Minibinder design against a spore coat protein U domain from Endozoicomonas

This site on the spore coat protein U domain-containing protein from Endozoicomonas combined an exposed strand with loops rich in aspartate and threonine. A binder had to satisfy backbone hydrogen bonds and cover scattered hydrophobic side chains without stranding the polar groups between them. All structures and outcomes here were computed, and none was measured.

Target sequence: MEKVMGFKKVAVAVALSAGLATSGLQAADNPDNPTANSSRGDFEITLRNEVQMKLFQLTDVDLVNTDSGATPGDLTGVTQSCVDSNVARYEVKLESSNAFKLQAGSGPALGEIPYKLTYSQTGATDQIWGVGGQASGVTAGSFAKDGDIGGGACSGALNTKITVDILEADYKDKDVGVYADTVTVVVSAI

Starting binder, 64 residues: GKYHFQTRARMPSGKIYFFNQIVEGDSIDDIDVSELKVDLDNTILTVAQLAKIADDVEVTYVEV

A model of the two together, with the target as the first chain:
């Protein structure tokens, strides 16, 4: 049963209440024995305004080294996204399929390319995974929503981004190939 | 439609940036590429501004 409902978290705890007090979660009260001149009842109105949160406009990040003979340089990939919610703040978990290392389809025998992944928002403290950062599956940070759910899309504001950094030294001598990793982004209300 | 834009820039430092964003427009012709904004190390620039300081800039897109 869902914690939310079952508890109604609420209803279970009521059975142990010391008070005979009632709350806004009571069932409607209809009179058992009406009086000659009056009758009284009540009812409850409940609005369930549940947490809503959406991550929008996340893109794949493709990094291409096409420099055929020169020092190829450090690589930085950026994807812009946003979070819309009816709550003010959220935290982020990044999960990597391969511990934040790019890997060729034939497995680790071709070598792996470590990378740094940074979740950042204007005015907030950066959160880092991979190289120099946190392990896969760690939840961190405190970030503000970008807008209301009714607005839907990122409105062109560059408020939130995810940045991939790969050092030249970590990829330049790897065999030719396509190296990949999949990252799952989970945002949760605080 | 929606378009995934990528702006590739080589900076004088030798570092190469790949900026990715979703841009919405009625058609591709309605999108002013030179005014797209990218976040270069916490400095927001238009593609036009980026082109003035980068060694080269290339913009590509795919409709999504």
């Amino acid at each position: 049963m869902e914690k939310v409902m079952g508890f109604k978290k609420v209803a279970v705890a009521v059975a142990l209440s010391a008070g005979l007090a009632t709350s806004g979660l009571q069932a409607a009260d209809n009179p058992d024995n009406p009086t000659a001149n009056s009758s009284r009842g009540d009812f409850e109105i409940t609005l369930r305004n549940e947490v809503q949160m959406k991550l929008f406009q996340l893109t794949d990040v493709d990094l291409v080294n096409t420099d055929s003979g020169a020092t190829p340089g450090d690589l930085t990939g950026v994807t812009q996204s946003c979070v819309d919610s009816n709550v003010a703040r959220y935290e982020v978990k990044l999960e990597s399929s391969n511990a934040f290392k790019l890997q060729a389809g034939s497995g680790p025998a071709l070598g792996e390319i470590p990378y740094k992944l940074t979740y950042s928002q204007t005015g907030a403290t950066d959160q880092i995974w991979g190289v120099g950062g946190q392990a896969s599956g760690v939840t961190a940070g405190s970030f503000a929503k970008d807008g209301d759910i009714g607005g839907g899309a990122c409105s062109g504001a560059l408020n939130t981004k995810i940045t991939v950094d790969i050092l030249e030294a970590d990829y330049k001598d790897k065999d030719v190939g396509v190296y990949a990793d999949t990252v799952t982004v989970v945002v949760s209300a605080i | 439609g929606k378009y995934h834009f990528q702006t590739r820039a080589r900076m004088p430092s030798g570092k190469i940036y790949f900026f990715n964003q979703i841009v919405e427009g009625d058609s591709i012709d309605d999108i002013d590429v030179s005014e797209l904004k990218v976040d270069l190390d916490n400095t927001i620039l238009t593609v036009a501004q980026l082109a003035k300081i980068a060694d080269d800039v290339e913009v590509t897109y795919v409709e999504v």

Initially, the binder's second strand paired through Ile16, Phe18 and Asn20 with the target backbone from Asp74 to Gln80. Each trial mutated the incumbent, the best design so far.

Trial 1. F18I with D39Y made predicted affinity much lower. Binder Phe18 had packed against target Leu63 and Val64, while Asp39, on the third strand, had formed a salt bridge with target Lys161. Isoleucine offered less reach and tyrosine no charge, but without a reliable model of the complex, neither could be singled out.

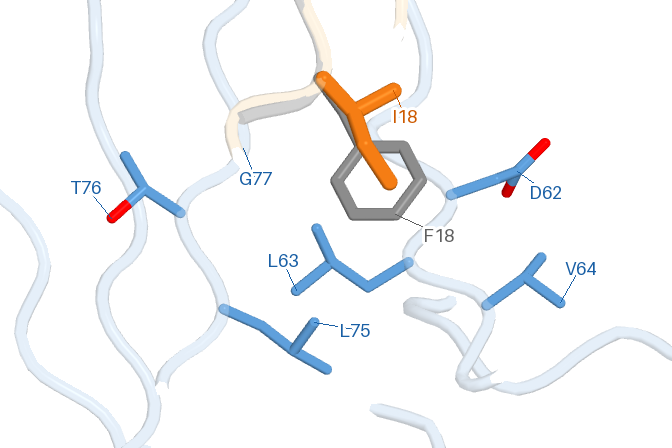
F18I near target Leu63 and Val64, with the old side chain gray, the new one orange and target residues blue, as in every close-up. Each close-up shows one of several predicted models, with close polar atoms joined by dashes; the text goes by what most predictions agree on, which may be fewer bonds.

Trial 2. Q21R, D26N and D39E came out far behind in the prediction, with no dependable binding mode. Binder Gln21 had only grazed the target, and loop residue Asp26 had no persistent contact. Glutamate kept the charge facing target Lys161 but lengthened the side chain, possibly misplacing it.

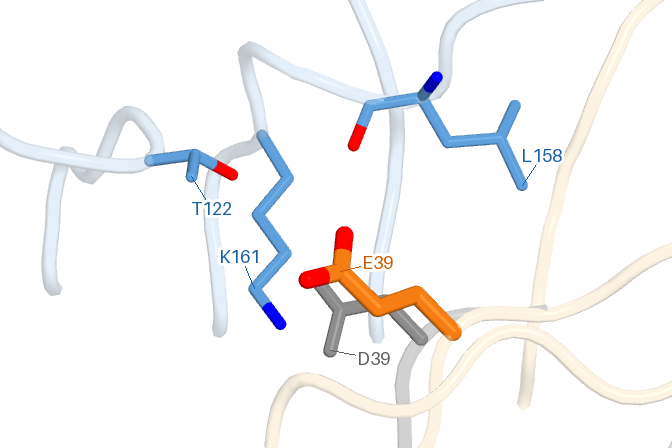
D39E with target Leu158 and Lys161.

Trial 3. F19V, N20D and Q49E were together predicted to be very harmful, and the binder could not be placed with confidence. Its Phe19 had rested on target Val78, and Asn20 had hydrogen-bonded to that residue's backbone. Aspartate lacks asparagine's side-chain donor, and valine covers less surface, so either could have mattered. Gln49 lay in the binder's helix, outside the interface.

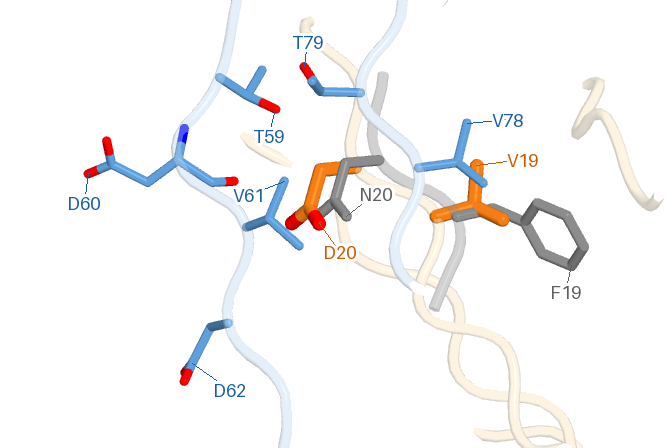
N20D and F19V with target Thr59, Val78 and Thr79.

Trial 4. Predicted affinity was far lower with R10Y, N42Q and I44R. Binder Arg10 had formed a salt bridge with target Asp67, Asn42 had hydrogen-bonded to target Lys161, and Ile44 had packed on target Leu158. No trustworthy arrangement emerged, perhaps because one charge was removed and another placed against a hydrophobic side chain.

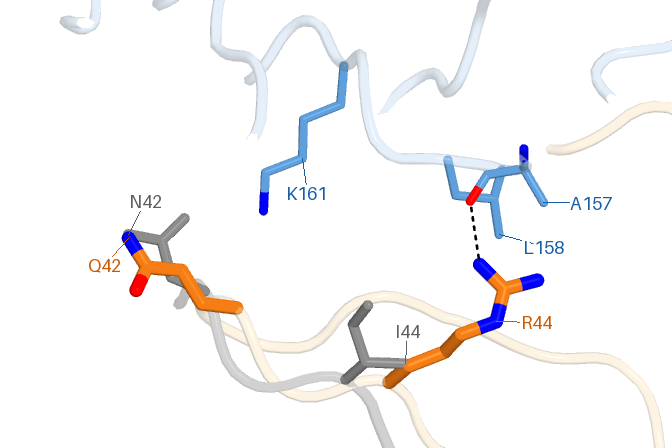
I44R and N42Q with target Leu158 and Lys161.

Trial 5. G14L, N20Q and N42Q came out behind in the prediction, leaving the binder's placement uncertain. Its Gly14 had skimmed the target loop from Pro72 to Asp74, where leucine added bulk but no polar group. Both glutamines extended amides that already had hydrogen-bond partners, which may have spoiled their geometry.

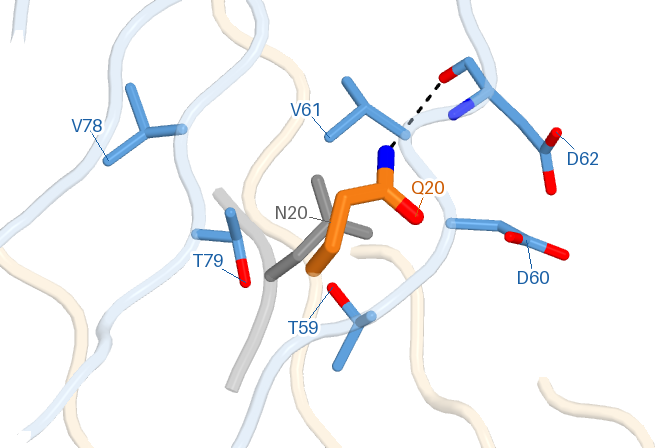
N20Q with target Thr59, Val78 and Thr79.

Trial 6. G14N with K15N gave much higher predicted affinity and became the incumbent. Binder Asn14 hydrogen-bonded to the backbone of target Thr71, and Arg10 gained a bond to the backbone of target Pro72. Asn15 only brushed target Asp74, surrendering lysine's hydrogen bond to Thr76 and salt bridge with Asp165. Anchoring the target loop apparently outweighed those losses, although the mutations were not tested separately here.

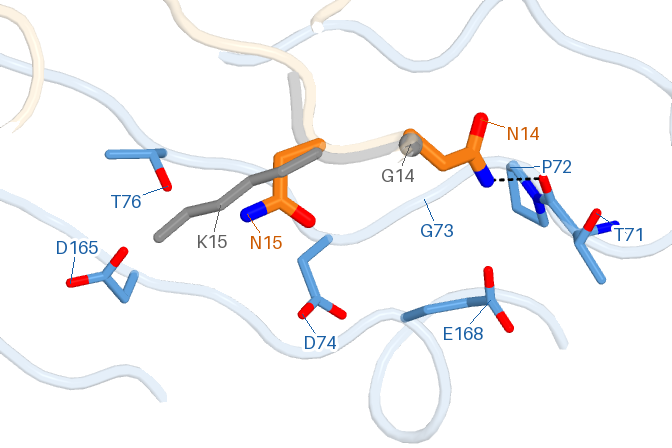
G14N and K15N with target Thr71, Asp74, Thr76 and Asp165.

Trial 7. N14H, N15H and D41Q were predicted to be harmful. Binder His15 packed on target Asp74 and Leu75 and hydrogen-bonded to Thr76, but His14 lost the bond to target Thr71. Loop position 41 made no lasting contact either way, while neighboring Asn42 let go of target Lys161. The new contacts seemingly could not replace the lost ones.

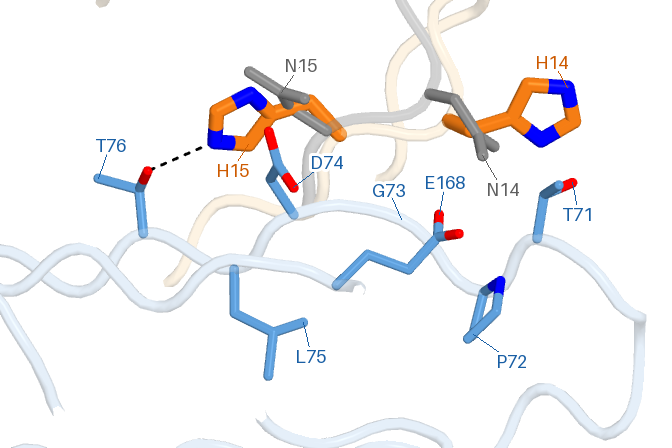
N14H and N15H with target Thr71, Asp74, Leu75 and Thr76.

Trial 8. R8A, I16K and Y17F came out ahead in the prediction, and all were carried forward. Binder Lys16 preserved the strand pairing and packing on target Leu75, while taking over Arg10's salt bridge with target Asp67 and bond to the Pro72 backbone. Lysine plausibly suited this spot by combining a hydrocarbon stem with a charged tip. Binder Asn14 also gained a hydrogen bond to Asp67, and Asn15 one to the target's Asp74 backbone. Ala8 and Phe17 had less target contact than their predecessors.

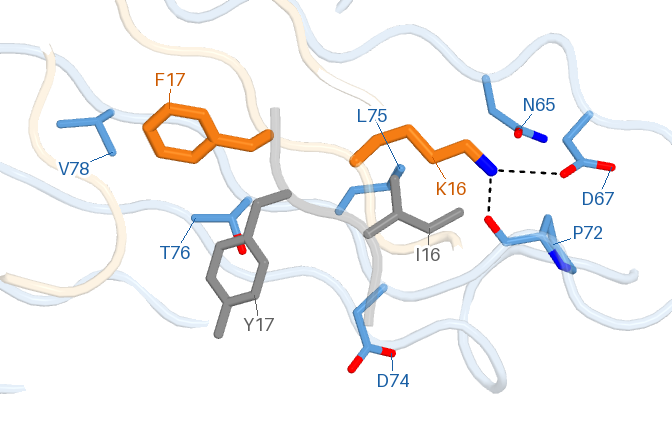
I16K and Y17F with target Asp67, Pro72, Leu75 and Thr76.

Trial 9. With F18L and V64T, predicted affinity was far lower. Binder Leu18 retained its backbone bonds and contact with target Leu63, but no longer reached target Val64. The binder's own terminal position 64 had no steady contact before or after, making loss of the aromatic ring the likelier cause.

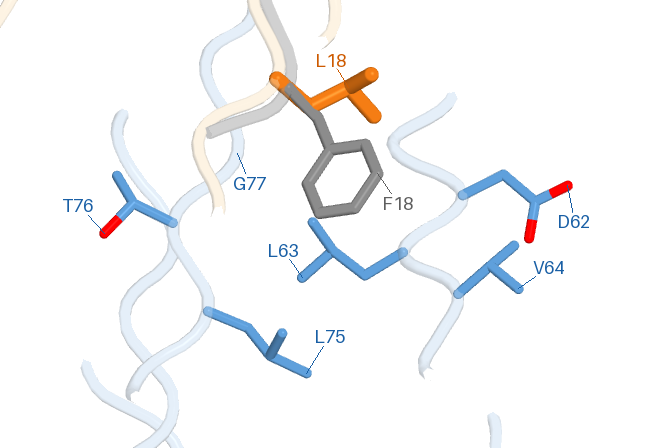
F18L with target Leu63 and Val64.

Trial 10. N14I, K37F and D39W were predicted to be strongly harmful and yielded no credible complex. Isoleucine could not make binder Asn14's hydrogen bonds to target Asp67 and Thr71, nor tryptophan the salt bridge with target Lys161. Binder Lys37 had been only lightly against target Leu158. Hydrophobic bulk appeared a poor substitute for paired polar groups.

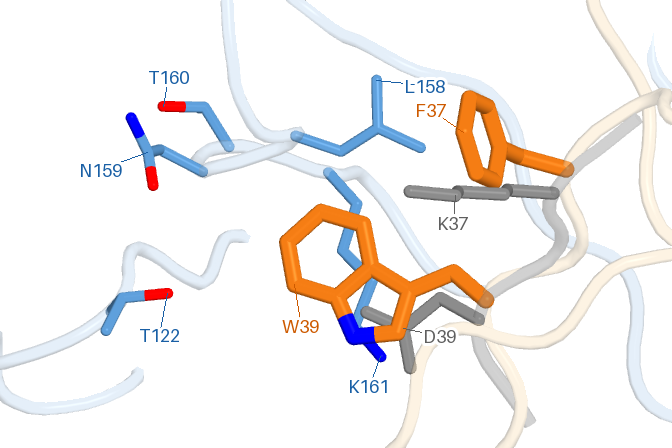
D39W and K37F with target Leu158 and Lys161.

Trial 11. H4Y, K16L and F18Y fell far behind in the prediction, without a well-defined binding mode. Binder His4, on the first strand, had packed on target Thr59. Leucine removed the charge facing target Asp67, and Tyr18 added a hydroxyl to the ring that had covered target Leu63 and Val64. Their separate costs remained unknown.

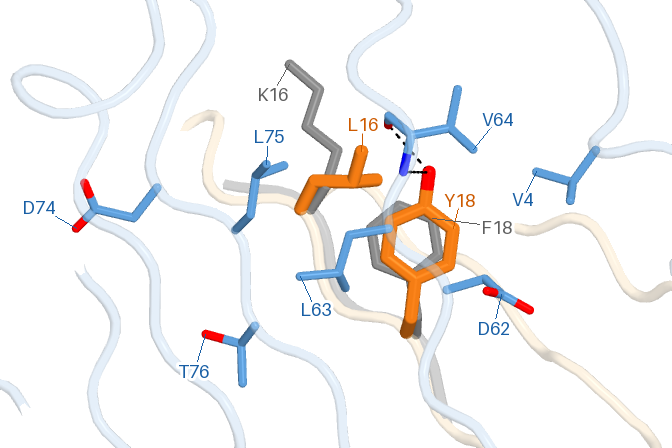
F18Y and K16L with target Leu63, Val64 and Leu75.

Trial 12. Restoring two starting residues through N14G and K16I left predicted affinity much lower. The reversions removed both binder side chains that had held target Asp67 and the backbone at Thr71 and Pro72. No reliable placement was found, consistent with that loop serving as an anchor.

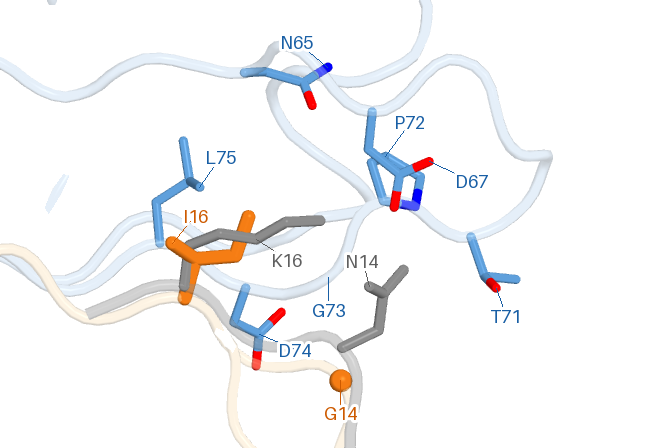
K16I and N14G with target Asp67, Thr71 and Pro72.

Trial 13. N15K with K16I was predicted to be very harmful. Binder Lys15 recovered its bonds to target Thr76 and Asp165, and Arg10 returned to target Asp67 and Pro72. However, Asn14 lost Asp67, and the bonds made by the Asn15 and Lys16 side chains disappeared. Engaging the loop from the paired strand seemed preferable, even at the price of a salt bridge.

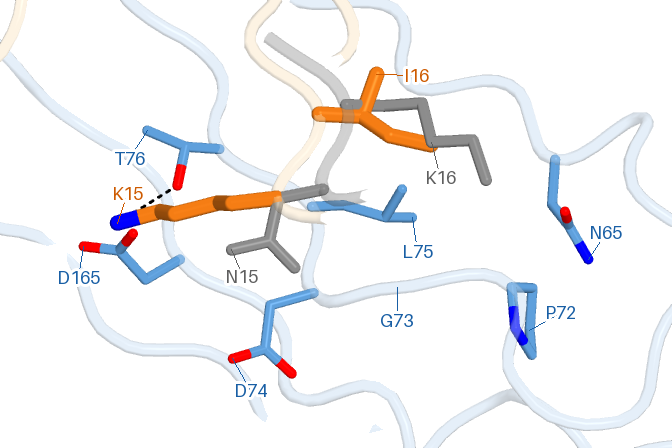
K16I and N15K with target Pro72, Asp74, Thr76 and Asp165.

Trial 14. Q21K, I22V and D39N came out well behind in the prediction, a large loss with no convincing complex. Binder Gln21 had been marginal, but valine shortened a side chain that had packed on target Gln57 and Thr59. Asparagine kept Asp39's shape while removing its charge, possibly weakening the hold on target Lys161.

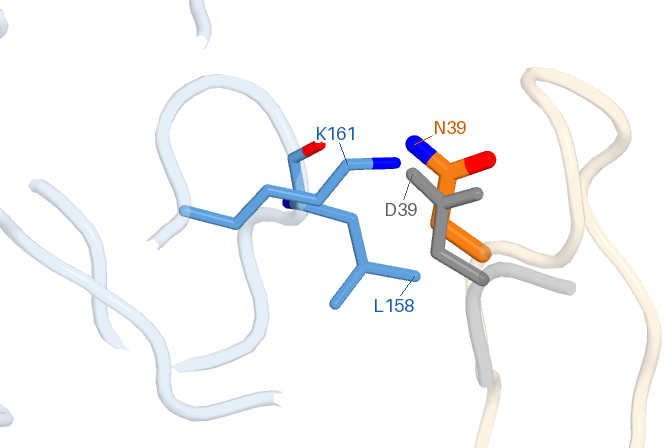
D39N laid onto the earlier design's pose, with target Leu158 and Lys161.

Trial 15. Predicted affinity was much lower after N14G, N15K and K16I, which returned this stretch to its starting sequence. The binder could not be confidently positioned. It differed from the trial 13 variant, which still docked, only by glycine at position 14, suggesting that Asn14's hold on the target loop helped fix the arrangement.

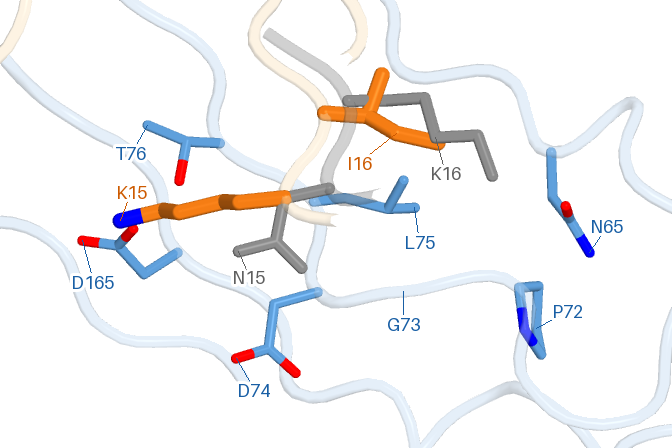
K16I and N15K with target Pro72, Asp74, Thr76 and Asp165.

Trial 16. Q6S with F17I lagged far behind in the prediction. Binder Ser6, probably too short, lost glutamine's hydrogen bond to the backbone of target Asp62. Ile17 packed on target Thr76, which phenylalanine had only grazed, yet binder Asn42 lost target Lys161. The local contacts did not explain that distant change.

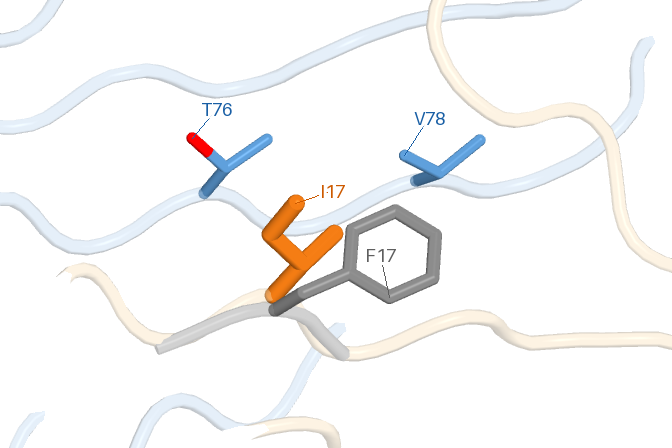
F17I with target Thr76 and Val78.

The best design came from trial 8 and carried R8A, G14N, K15N, I16K and Y17F. Its modelled interface was confident, and its predicted affinity was much higher than the starting binder's.

Final sequence: GKYHFQTAARMPSNNKFFFNQIVEGDSIDDIDVSELKVDLDNTILTVAQLAKIADDVEVTYVEV

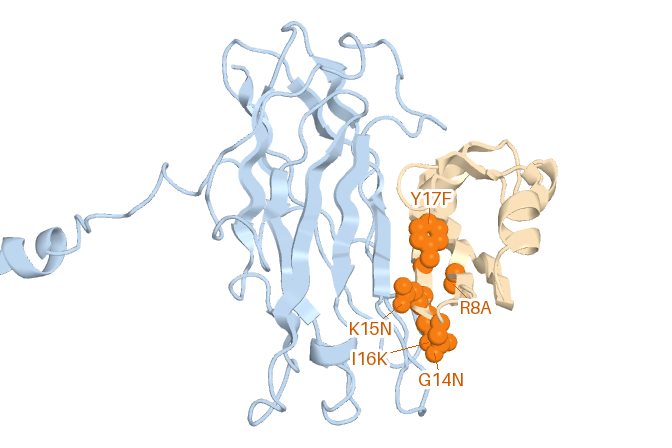
The final complex, with the target pale blue, the binder pale orange and side chains differing from the start as orange spheres.

The predictions favored a binder strand paired with target Asp74, Thr76 and Val78, with polar side chains securing the adjacent loop. That meant small amides at binder positions 14 and 15, and lysine at 16 to reach target Asp67 and Pro72. Phenylalanine was preferred at binder position 18, spanning target Leu63 and Val64.

The favored design also kept Gln6 and Asn20 bonded to target backbone, Asp39 and Asn42 on target Lys161, and His4, Phe19, Ile22 and Ile44 as packing contacts. Since mutations came in groups, these individual preferences remained inferences. The predictions argued against replacing Phe18, changing the length or charge of Asp39, shortening Gln6, or putting glycine or hydrophobic side chains at binder positions 14 and 16.